# Side-chain chemistry of a minibinder against 8-oxo-dGTP diphosphatase

An arginine projects from a helix at the centre of this site on 8-oxo-dGTP diphosphatase from Actinomycetes. It offers a binder both a charged tip to pair with and a long aliphatic stem to lie against.

Target sequence: MTARSSRLVVAAAVVDSLVRPTAMLCAARSYPAEHAGQYELPGGKVEPGETPTRALIRELAEELDLVVTLGDEVRPPHDLAVAAPPPGTAPRAQDFPDDDAPAWPVLHGYRMRVWLAEPAVPDSRPQAGAAHESVRWVAWEELDSLPWLPADLPILAAIRAAATAAS

Starting minibinder, 80 residues: SEEKAREYAKRAVDIIQNPGLSREQKKEEQKKVLKELLAEGENEEVKELLDIIVELFFNPKVPEERRRRLYEQLKRIANQ

Predicted structure:
């Protein structure tokens, strides 16, 4: 796919609280069969005309019935980062606003940007949609016991560092 | 439509300006506006308003001067 820039996806590390996180919302995939039951950060593809932050808010509302407040972006270290495409290189470059920061490499050649987040209101009850067989709050000490997608493991380390430094 | 975007923007402004609501109640009401806007589908006026609502109420990292400009845009849509 040499003519195509890698597509941007967005995901959230949704914690119980940005001030004192003790748990993260984790989502087990429904599909495809080779990844069913593996864990991922909830999120999805940025659509034409969307900023990354609008896409993330939309995806969490659609997939989990969850509205969040965003915290800091969890950026990759420079040696792992995938650069944003130069302006004007995508087929409709003006249609992808704010695609201008380094991203994590993830499956299928996608680039992913990750934000810390928390539920916008207390007592939110996220619900798994079609993309996930389950979603649940998992304590920090339990995160490493989950069968994560391999590409997400470096991102988890960065999330834990970012979440504890911000507290 | 333009009329729907105006109505939602007006509602978002009215929430901000309501002295009878606590900060938490205002956040809950803005969450309701956001969810209804997301259900409205894909017209350009709704997309512009979604960007404003997301950045103004659900992204606290936005710098104060940008927040002020977003609020002026919201009021302009509410009054068109």
């Amino acid at each position: 796919m040499t003519a195509r820039s890698s597509r941007l996806v967005v995901a959230a590390a949704v914690v119980d609280s940005l001030v004192r996180p003790t748990a993260m919302l984790c989502a087990a995939r429904s599909y495809p069969a080779e990844h069913a039951g593996q864990y991922e950060l909830p999120g999805g593809k940025v659509e034409p005309g969307e900023t990354p932050t609008r896409a993330l808010i939309r995806e969490l509302a659609e997939e989990l019935d969850l509205v969040v407040t965003l915290g800091d972006e969890v950026r990759p270290p420079h040696d792992l980062a995938v650069a944003a495409p130069p302006p004007g290189t995508a087929p409709r470059a003006q249609d992808f606003p704010d695609d201008d920061a380094p991203a994590w490499p993830v499956l299928h050649g996608y680039r992913m940007r990750v934000w810390l987040a928390e539920p916008a209101v207390p007592d939110s009850r996220p619900q798994a949609g079609a993309a996930h067989e389950s979603v649940r709050w998992v304590a920090w000490e339990e995160l490493d016991s989950l069968p994560w997608l391999p590409a997400d493991l470096p991102i988890l380390a960065a999330i834990r560092a970012a979440a504890t430094a911000a507290s | 439509s333009e009329e729907k975007a105006r109505e939602y923007a007006k509602r978002a402004v009215d929430i901000i300006q309501n002295p009878g609501l606590s900060r938490e109640q205002k956040k809950e009401e803005q969450k309701k506006v956001l969810k209804e806007l997301l259900a409205e589908g894909e017209n350009e006026e709704v997309k512009e308003l979604l960007d404003i609502i997301v950045e103004l109420f659900f992204n606290p990292k936005v710098p104060e001067e940008r927040r002020r400009r977003l609020y002026e845009q919201l009021k302009r849509i509410a009054n068109q």

That arginine is target R54. In the starting design, binder helix 3 surrounds it with K47, L50, D51 and V54, with D51 supplying a salt bridge. Binder F58 rests against target V67 and A120, and the following loop runs beside target residues T69 to D72. Binder helix 2 covers target I57, R58, V67 and V121.

Each round introduces mutations into the incumbent, the best binder design so far, and is judged against it. All structures and outcomes here express how a predictive model sees the interface, and none comes from an experiment.

## Helix 3 and its flanking loops

Round 1 combines E48Y with N59D, and the predicted effect is strongly negative. Binder E48 only grazes target R54, and the tyrosine replacing it finds no steady partner. D59 keeps the asparagine's contact with target L70, while binder E55 loses its hydrogen bond to target T53. A carboxylate may be poorly suited to the leucine's neighbourhood, although the mutations are not tested separately.

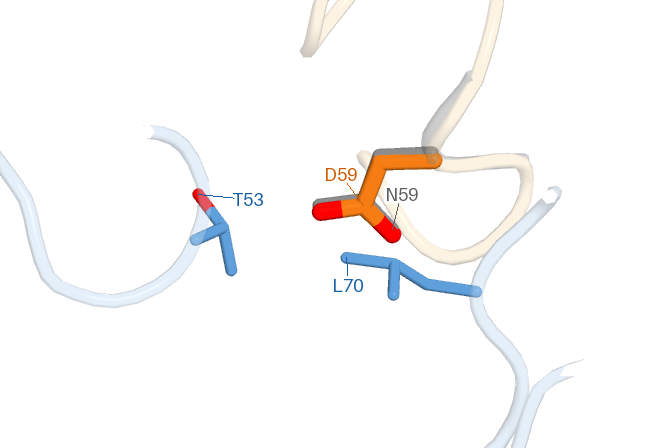
Binder mutation N59D near target T53 and L70, with the old side chain gray, the new one orange and target residues blue. In every panel, a dashed line is a polar contact in that particular model; the text goes by what most predictions agree on, which may be fewer bonds.

Round 2 pairs G41R with E48Y and yields a better predicted binder. Where the loop glycine has no lasting contact, R41 forms salt bridges with target E47 and E62 and lies against target R58, whose like charge the acids plausibly offset. Y48 now meets target R92 and F96 and hydrogen-bonds to D95, a setting that suits an aromatic ring with a polar tip.

Binder D51 and E55 also reach target F96, and D51 gains a hydrogen bond to target T51, while binder K47 leaves target R54 and binder E28 slips from target V121. Since the same tyrosine has no partner in round 1, its contribution appears to depend on context. Both mutations are carried forward.

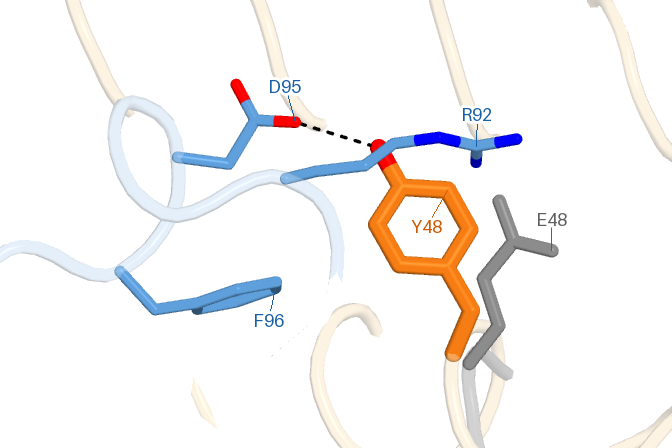
Binder mutation E48Y with target R92, D95 and F96.

In round 3, K27T and D51Q together are predicted to diminish binding greatly. T27 touches target A120 and V121 but lacks the lysine's hydrogen bond to target T69. Q51 merely rests against target T51, giving up the aspartate's hydrogen bond there, its salt bridge to R54 and its contact with F96. Binder Y48 also loses its partners, so the cost may be spread across the interface.

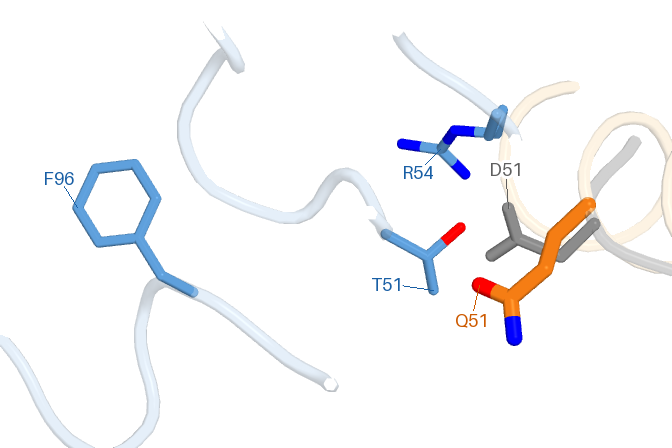
Binder mutation D51Q with target T51, R54 and F96.

## The nonpolar contacts of helices 3 and 4

Round 4 introduces I52W and R66F, and the variant is far inferior by the score. In the incumbent, binder I52 only brushes target F96, and binder R66 lies against target P97. The variant cannot be placed on the target with confidence, so its contacts offer no explanation. The large aromatic rings may crowd this edge or disturb the binder's own helices.

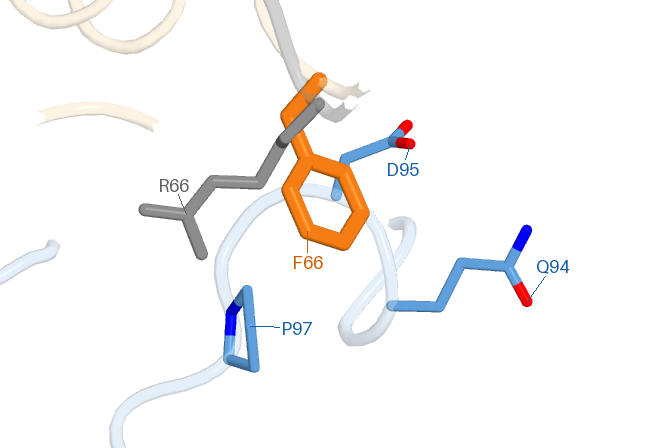
Binder mutation R66F, overlaid on the incumbent's pose, near target Q94, D95 and P97.

Round 5 tests I52M with V54T and gives a much poorer predicted binder, with no reliable binding geometry. Binder I52 is marginal to the interface, whereas V54 nestles among target T53, R54 and I57. Threonine keeps valine's shape but exchanges a methyl for a hydroxyl, which may be costly to bury. A contribution from the methionine cannot be excluded.

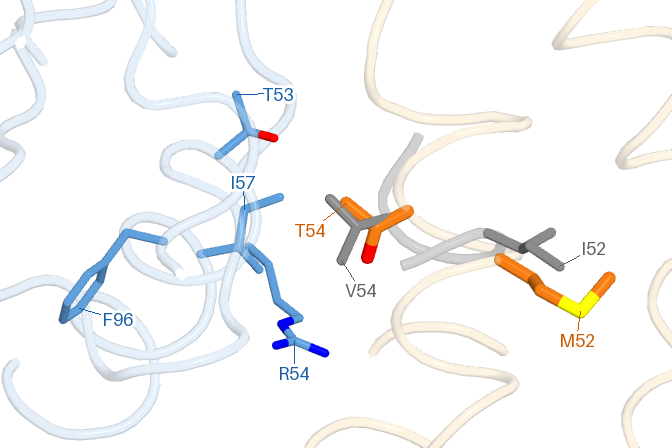
Binder mutations V54T and I52M with target T53, R54, I57 and F96.

For I52D and F58E, in round 6, the predicted effect is severely negative. Binder F58 ordinarily covers target V67 and A120 while its backbone hydrogen-bonds to that of target L70. No trustworthy pose emerges for the variant. A charge on this nonpolar patch is a likely liability, and aspartate at position 52 may also weaken the binder's helix.

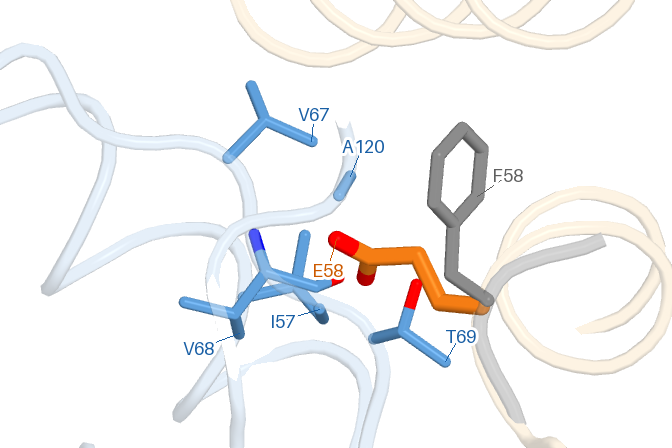
Binder mutation F58E, overlaid on the incumbent's pose, with target I57, V67, V68, T69 and A120.

## Helix 2 and the charged contacts

Round 7 brings K27H and R41S, which are predicted to diminish binding sharply. H27 stays against target A120 and exchanges the hydrogen bond to target T69 for one to the A120 backbone. S41 makes no steady contact, so the salt bridges to target E47 and E62 disappear. Their loss seems the likelier cause, and renewed contact between binder K47 and target R54 does not make up the difference.

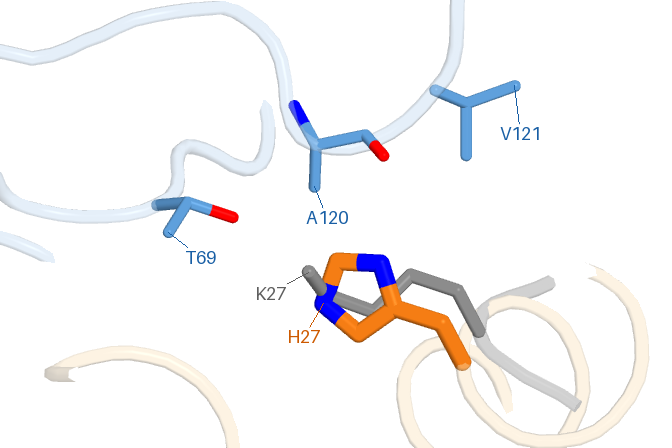
Binder mutation K27H with target T69, A120 and V121.

K31R and D51E, in round 8, make a design far inferior by the score. R31 retains the lysine's contact with target V67 but loses V121. E51 scarcely reaches target T51 and R54, both of which the aspartate engages, and binder Y48 again parts from target R92, D95 and F96. Both mutations preserve charge, which suggests that side-chain length and shape matter here.

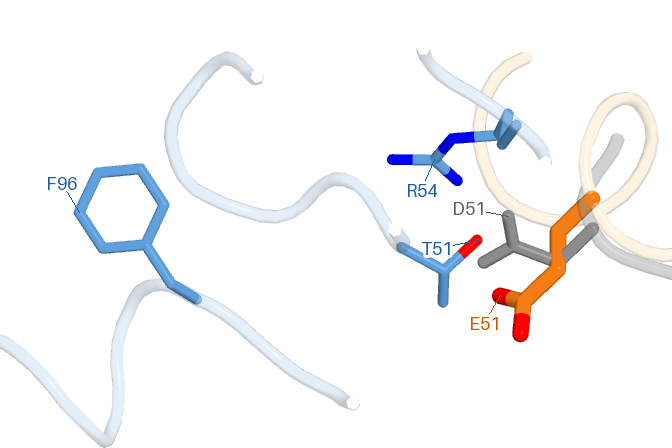
Binder mutation D51E with target T51, R54 and F96.

Round 9 combines E28T and R69H, leaving predicted binding about level and the incumbent in place. Binder position 28 only skims target V121 with either side chain. On helix 4, H69 replaces the arginine's salt bridge to target D95 with a hydrogen bond, so this partner seems to accept either kind of polar contact.

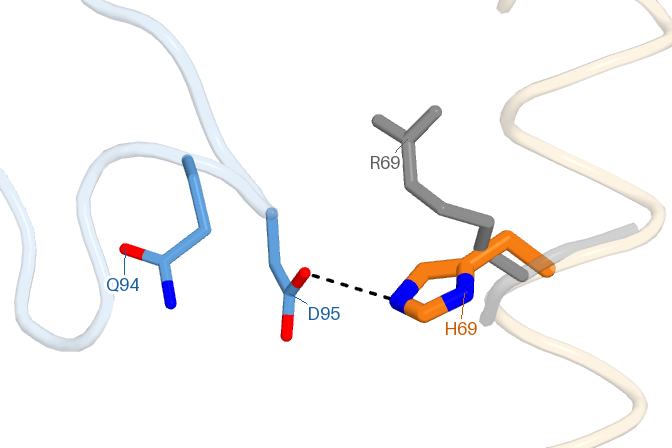
Binder mutation R69H beside target Q94 and D95.

## The strand edge and the central arginine

In round 10, D51Q with P60G is essentially equivalent by the score, and neither mutation is kept. Q51 lacks the salt bridge to target R54, but this time preserves the hydrogen bond to target T51 and the contacts with R54 and F96. G60 trades proline's contact with target T69 for a backbone hydrogen bond to target L70, which binder N59 no longer touches. Binder K47 regains a backbone hydrogen bond to target R54. Either the salt bridge is dispensable when the neighbouring contacts survive, or the new bonds compensate for it.

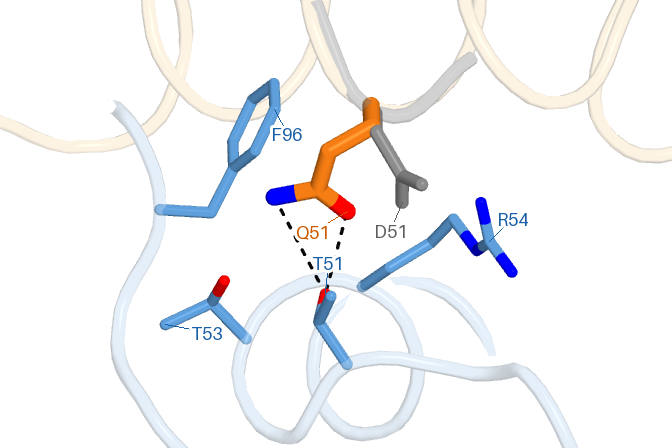
Binder mutation D51Q among target T51, T53, R54 and F96.

Round 11 introduces E24V and P60K, a pair predicted to boost binding. Binder E24 has only a glancing contact with target P122, and V24 has no steady partner. K60 keeps the contact with target T69, bonds to the backbone of target L70 and adds a salt bridge to target E118. Unlike proline, lysine has both a backbone NH and a charged tip, making it the more plausible source of the gain, though it is not tested alone.

Elsewhere, binder E28 settles against target V121 and binder R66 against target D95. Binder K27 and Y48 lose their hydrogen bonds to target T69 and D95, respectively, and binder N59 leaves target L70. Both mutations enter the incumbent.

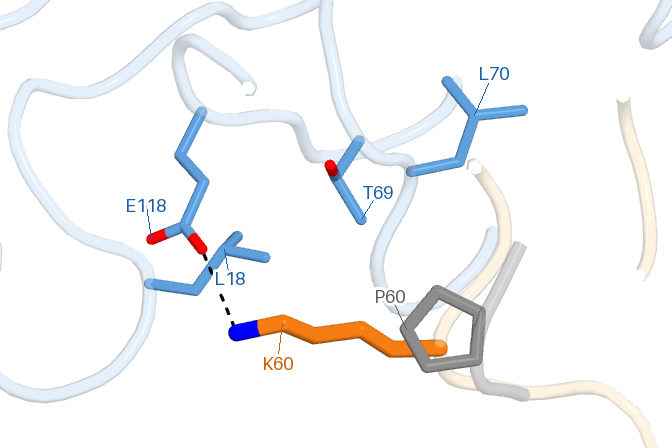
Binder mutation P60K with target L18, T69, L70 and E118.

Round 12 couples K31E to D51Q, and the result is a far poorer predicted binder whose placement is uncertain. In the incumbent, K31 lies across target V67 and V121, while D51 engages target T51, R54 and F96. Because glutamine is tolerated in round 10, suspicion falls on the shorter, oppositely charged residue at position 31, or on the combination.

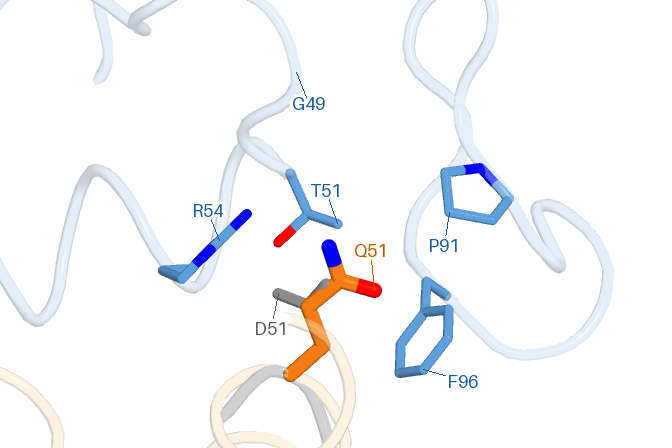
Binder mutation D51Q, overlaid on the incumbent's pose, with target G49, T51, R54, P91 and F96.

The predicted effect of E55K and K60N, in round 13, is strongly negative. Binder E55 hydrogen-bonds to target T53 and touches F96 and P97, whereas K55 pairs with target D98 instead. N60 keeps the contacts with target T69 and L70 but loses the salt bridge to E118. The pose shifts, separating binder Y48 and D51 from target F96, and binder R66 from target D95. The new salt bridge may thus come at the expense of the wider fit.

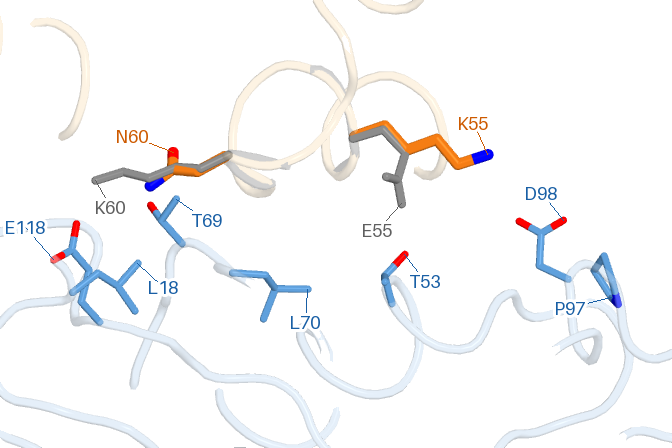
Binder mutations K60N and E55K with target L18, T53, T69, L70, P97, D98 and E118.

## The helical face and its periphery

Round 14 tests L38V with D51E, and the design is inferior by the score. V38 maintains the leucine's contact with target R58 and also touches E62. As in round 8, E51 hardly engages target T51 and R54, suggesting that the extra methylene misplaces the carboxylate. Binder R66 and R69 lose contacts with target D95, although binder K47 recovers its backbone hydrogen bond to target R54.

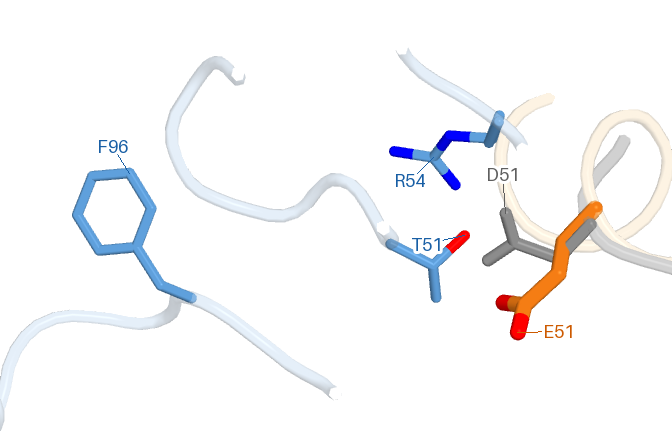
Binder mutation D51E beside target T51, R54 and F96.

In round 15, E55R and F58E are predicted to diminish binding severely, and no dependable complex is modelled. The mutations remove the acid that bonds to target T53 and the ring that covers target V67 and A120. Each resembles a change in an earlier unfavorable pair, so either could be responsible.

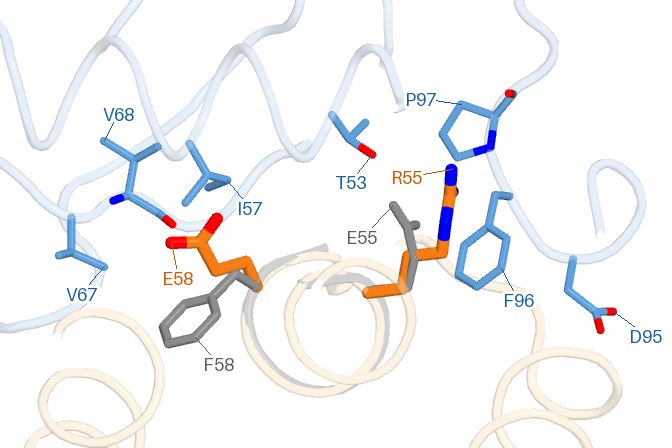
Binder mutations F58E and E55R, overlaid on the incumbent's pose, with target T53, I57, V67, F96 and P97.

Round 16 makes the mutations P63S and R67K, whose predicted effect is roughly neutral. Neither binder position has a lasting contact with the target before or after, which is consistent with their tolerance of change. The incumbent is retained.

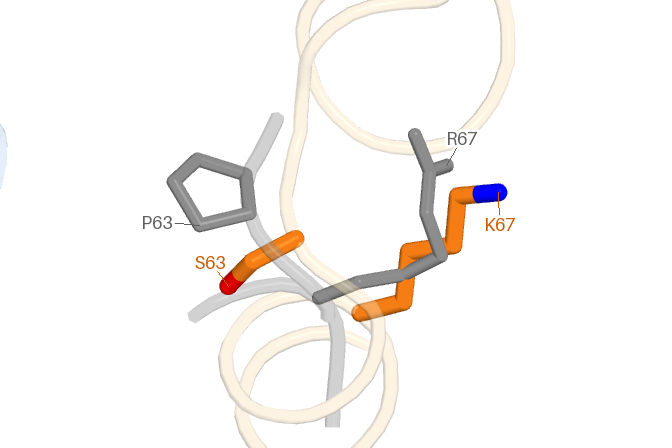
Binder mutations P63S and R67K, with no target residue near enough to be drawn.

Round 17 joins E28R to F58D and produces a much poorer predicted binder, without a credible pose. In the incumbent, E28 touches target V121, and F58 sits against target V67 and A120. Position 28 accepts threonine in round 9, whereas every variant with an acid at 58 fares badly. This points to F58D, although it is never isolated.

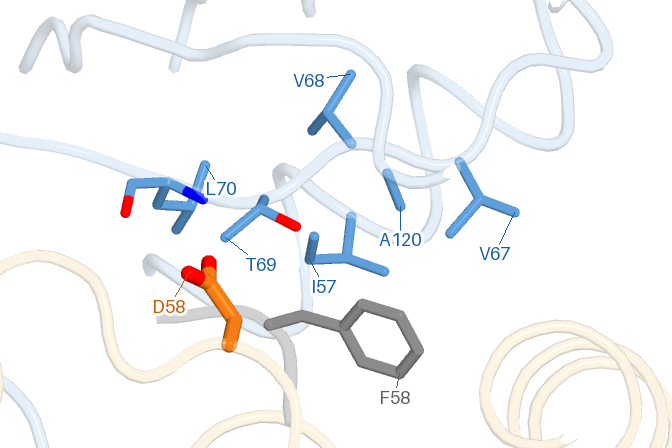
Binder mutation F58D, overlaid on the incumbent's pose, with target I57, V67, V68, T69, L70 and A120.

## The interface as a whole

The best design is the incumbent from round 11, carrying E24V, G41R, E48Y and P60K. It is a far better predicted binder than the starting design, and its interface is modelled with confidence.

Final sequence: SEEKAREYAKRAVDIIQNPGLSRVQKKEEQKKVLKELLAERENEEVKYLLDIIVELFFNKKVPEERRRRLYEQLKRIANQ

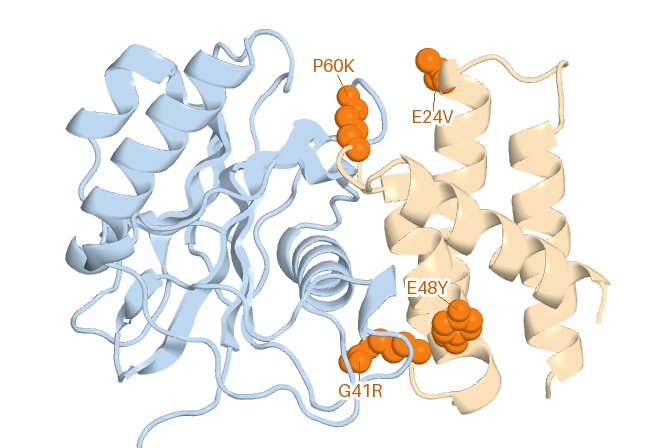
The final complex, with the target pale blue, the binder pale orange and side chains that differ from the start as orange spheres.

The predictions favor a nonpolar centre, with binder L34, V54 and F58 covering the target surface around I57, V67 and A120, and the stem of binder K31 extending that cover to target V121. Beside target R54 and T51, a short aspartate at position 51 is the most dependable choice, with glutamine tolerated in only one setting. Glutamate at 55 and an aromatic side chain at 48 suit the region around target F96.

At the margins, the predictions favor long, basic side chains that reach the target's acids: arginine at 41 for E47 and E62, and lysine at 60 for E118, with its backbone bonded to target L70. Because the mutations come in pairs, these assignments remain inferences. The changes to avoid are those associated with poorer predicted binding: an acid at 58 or 31, a polar group at 54, a positive charge at 55, the longer glutamate at 51, a short side chain at 41, and bulky aromatics at 52 and 66 together.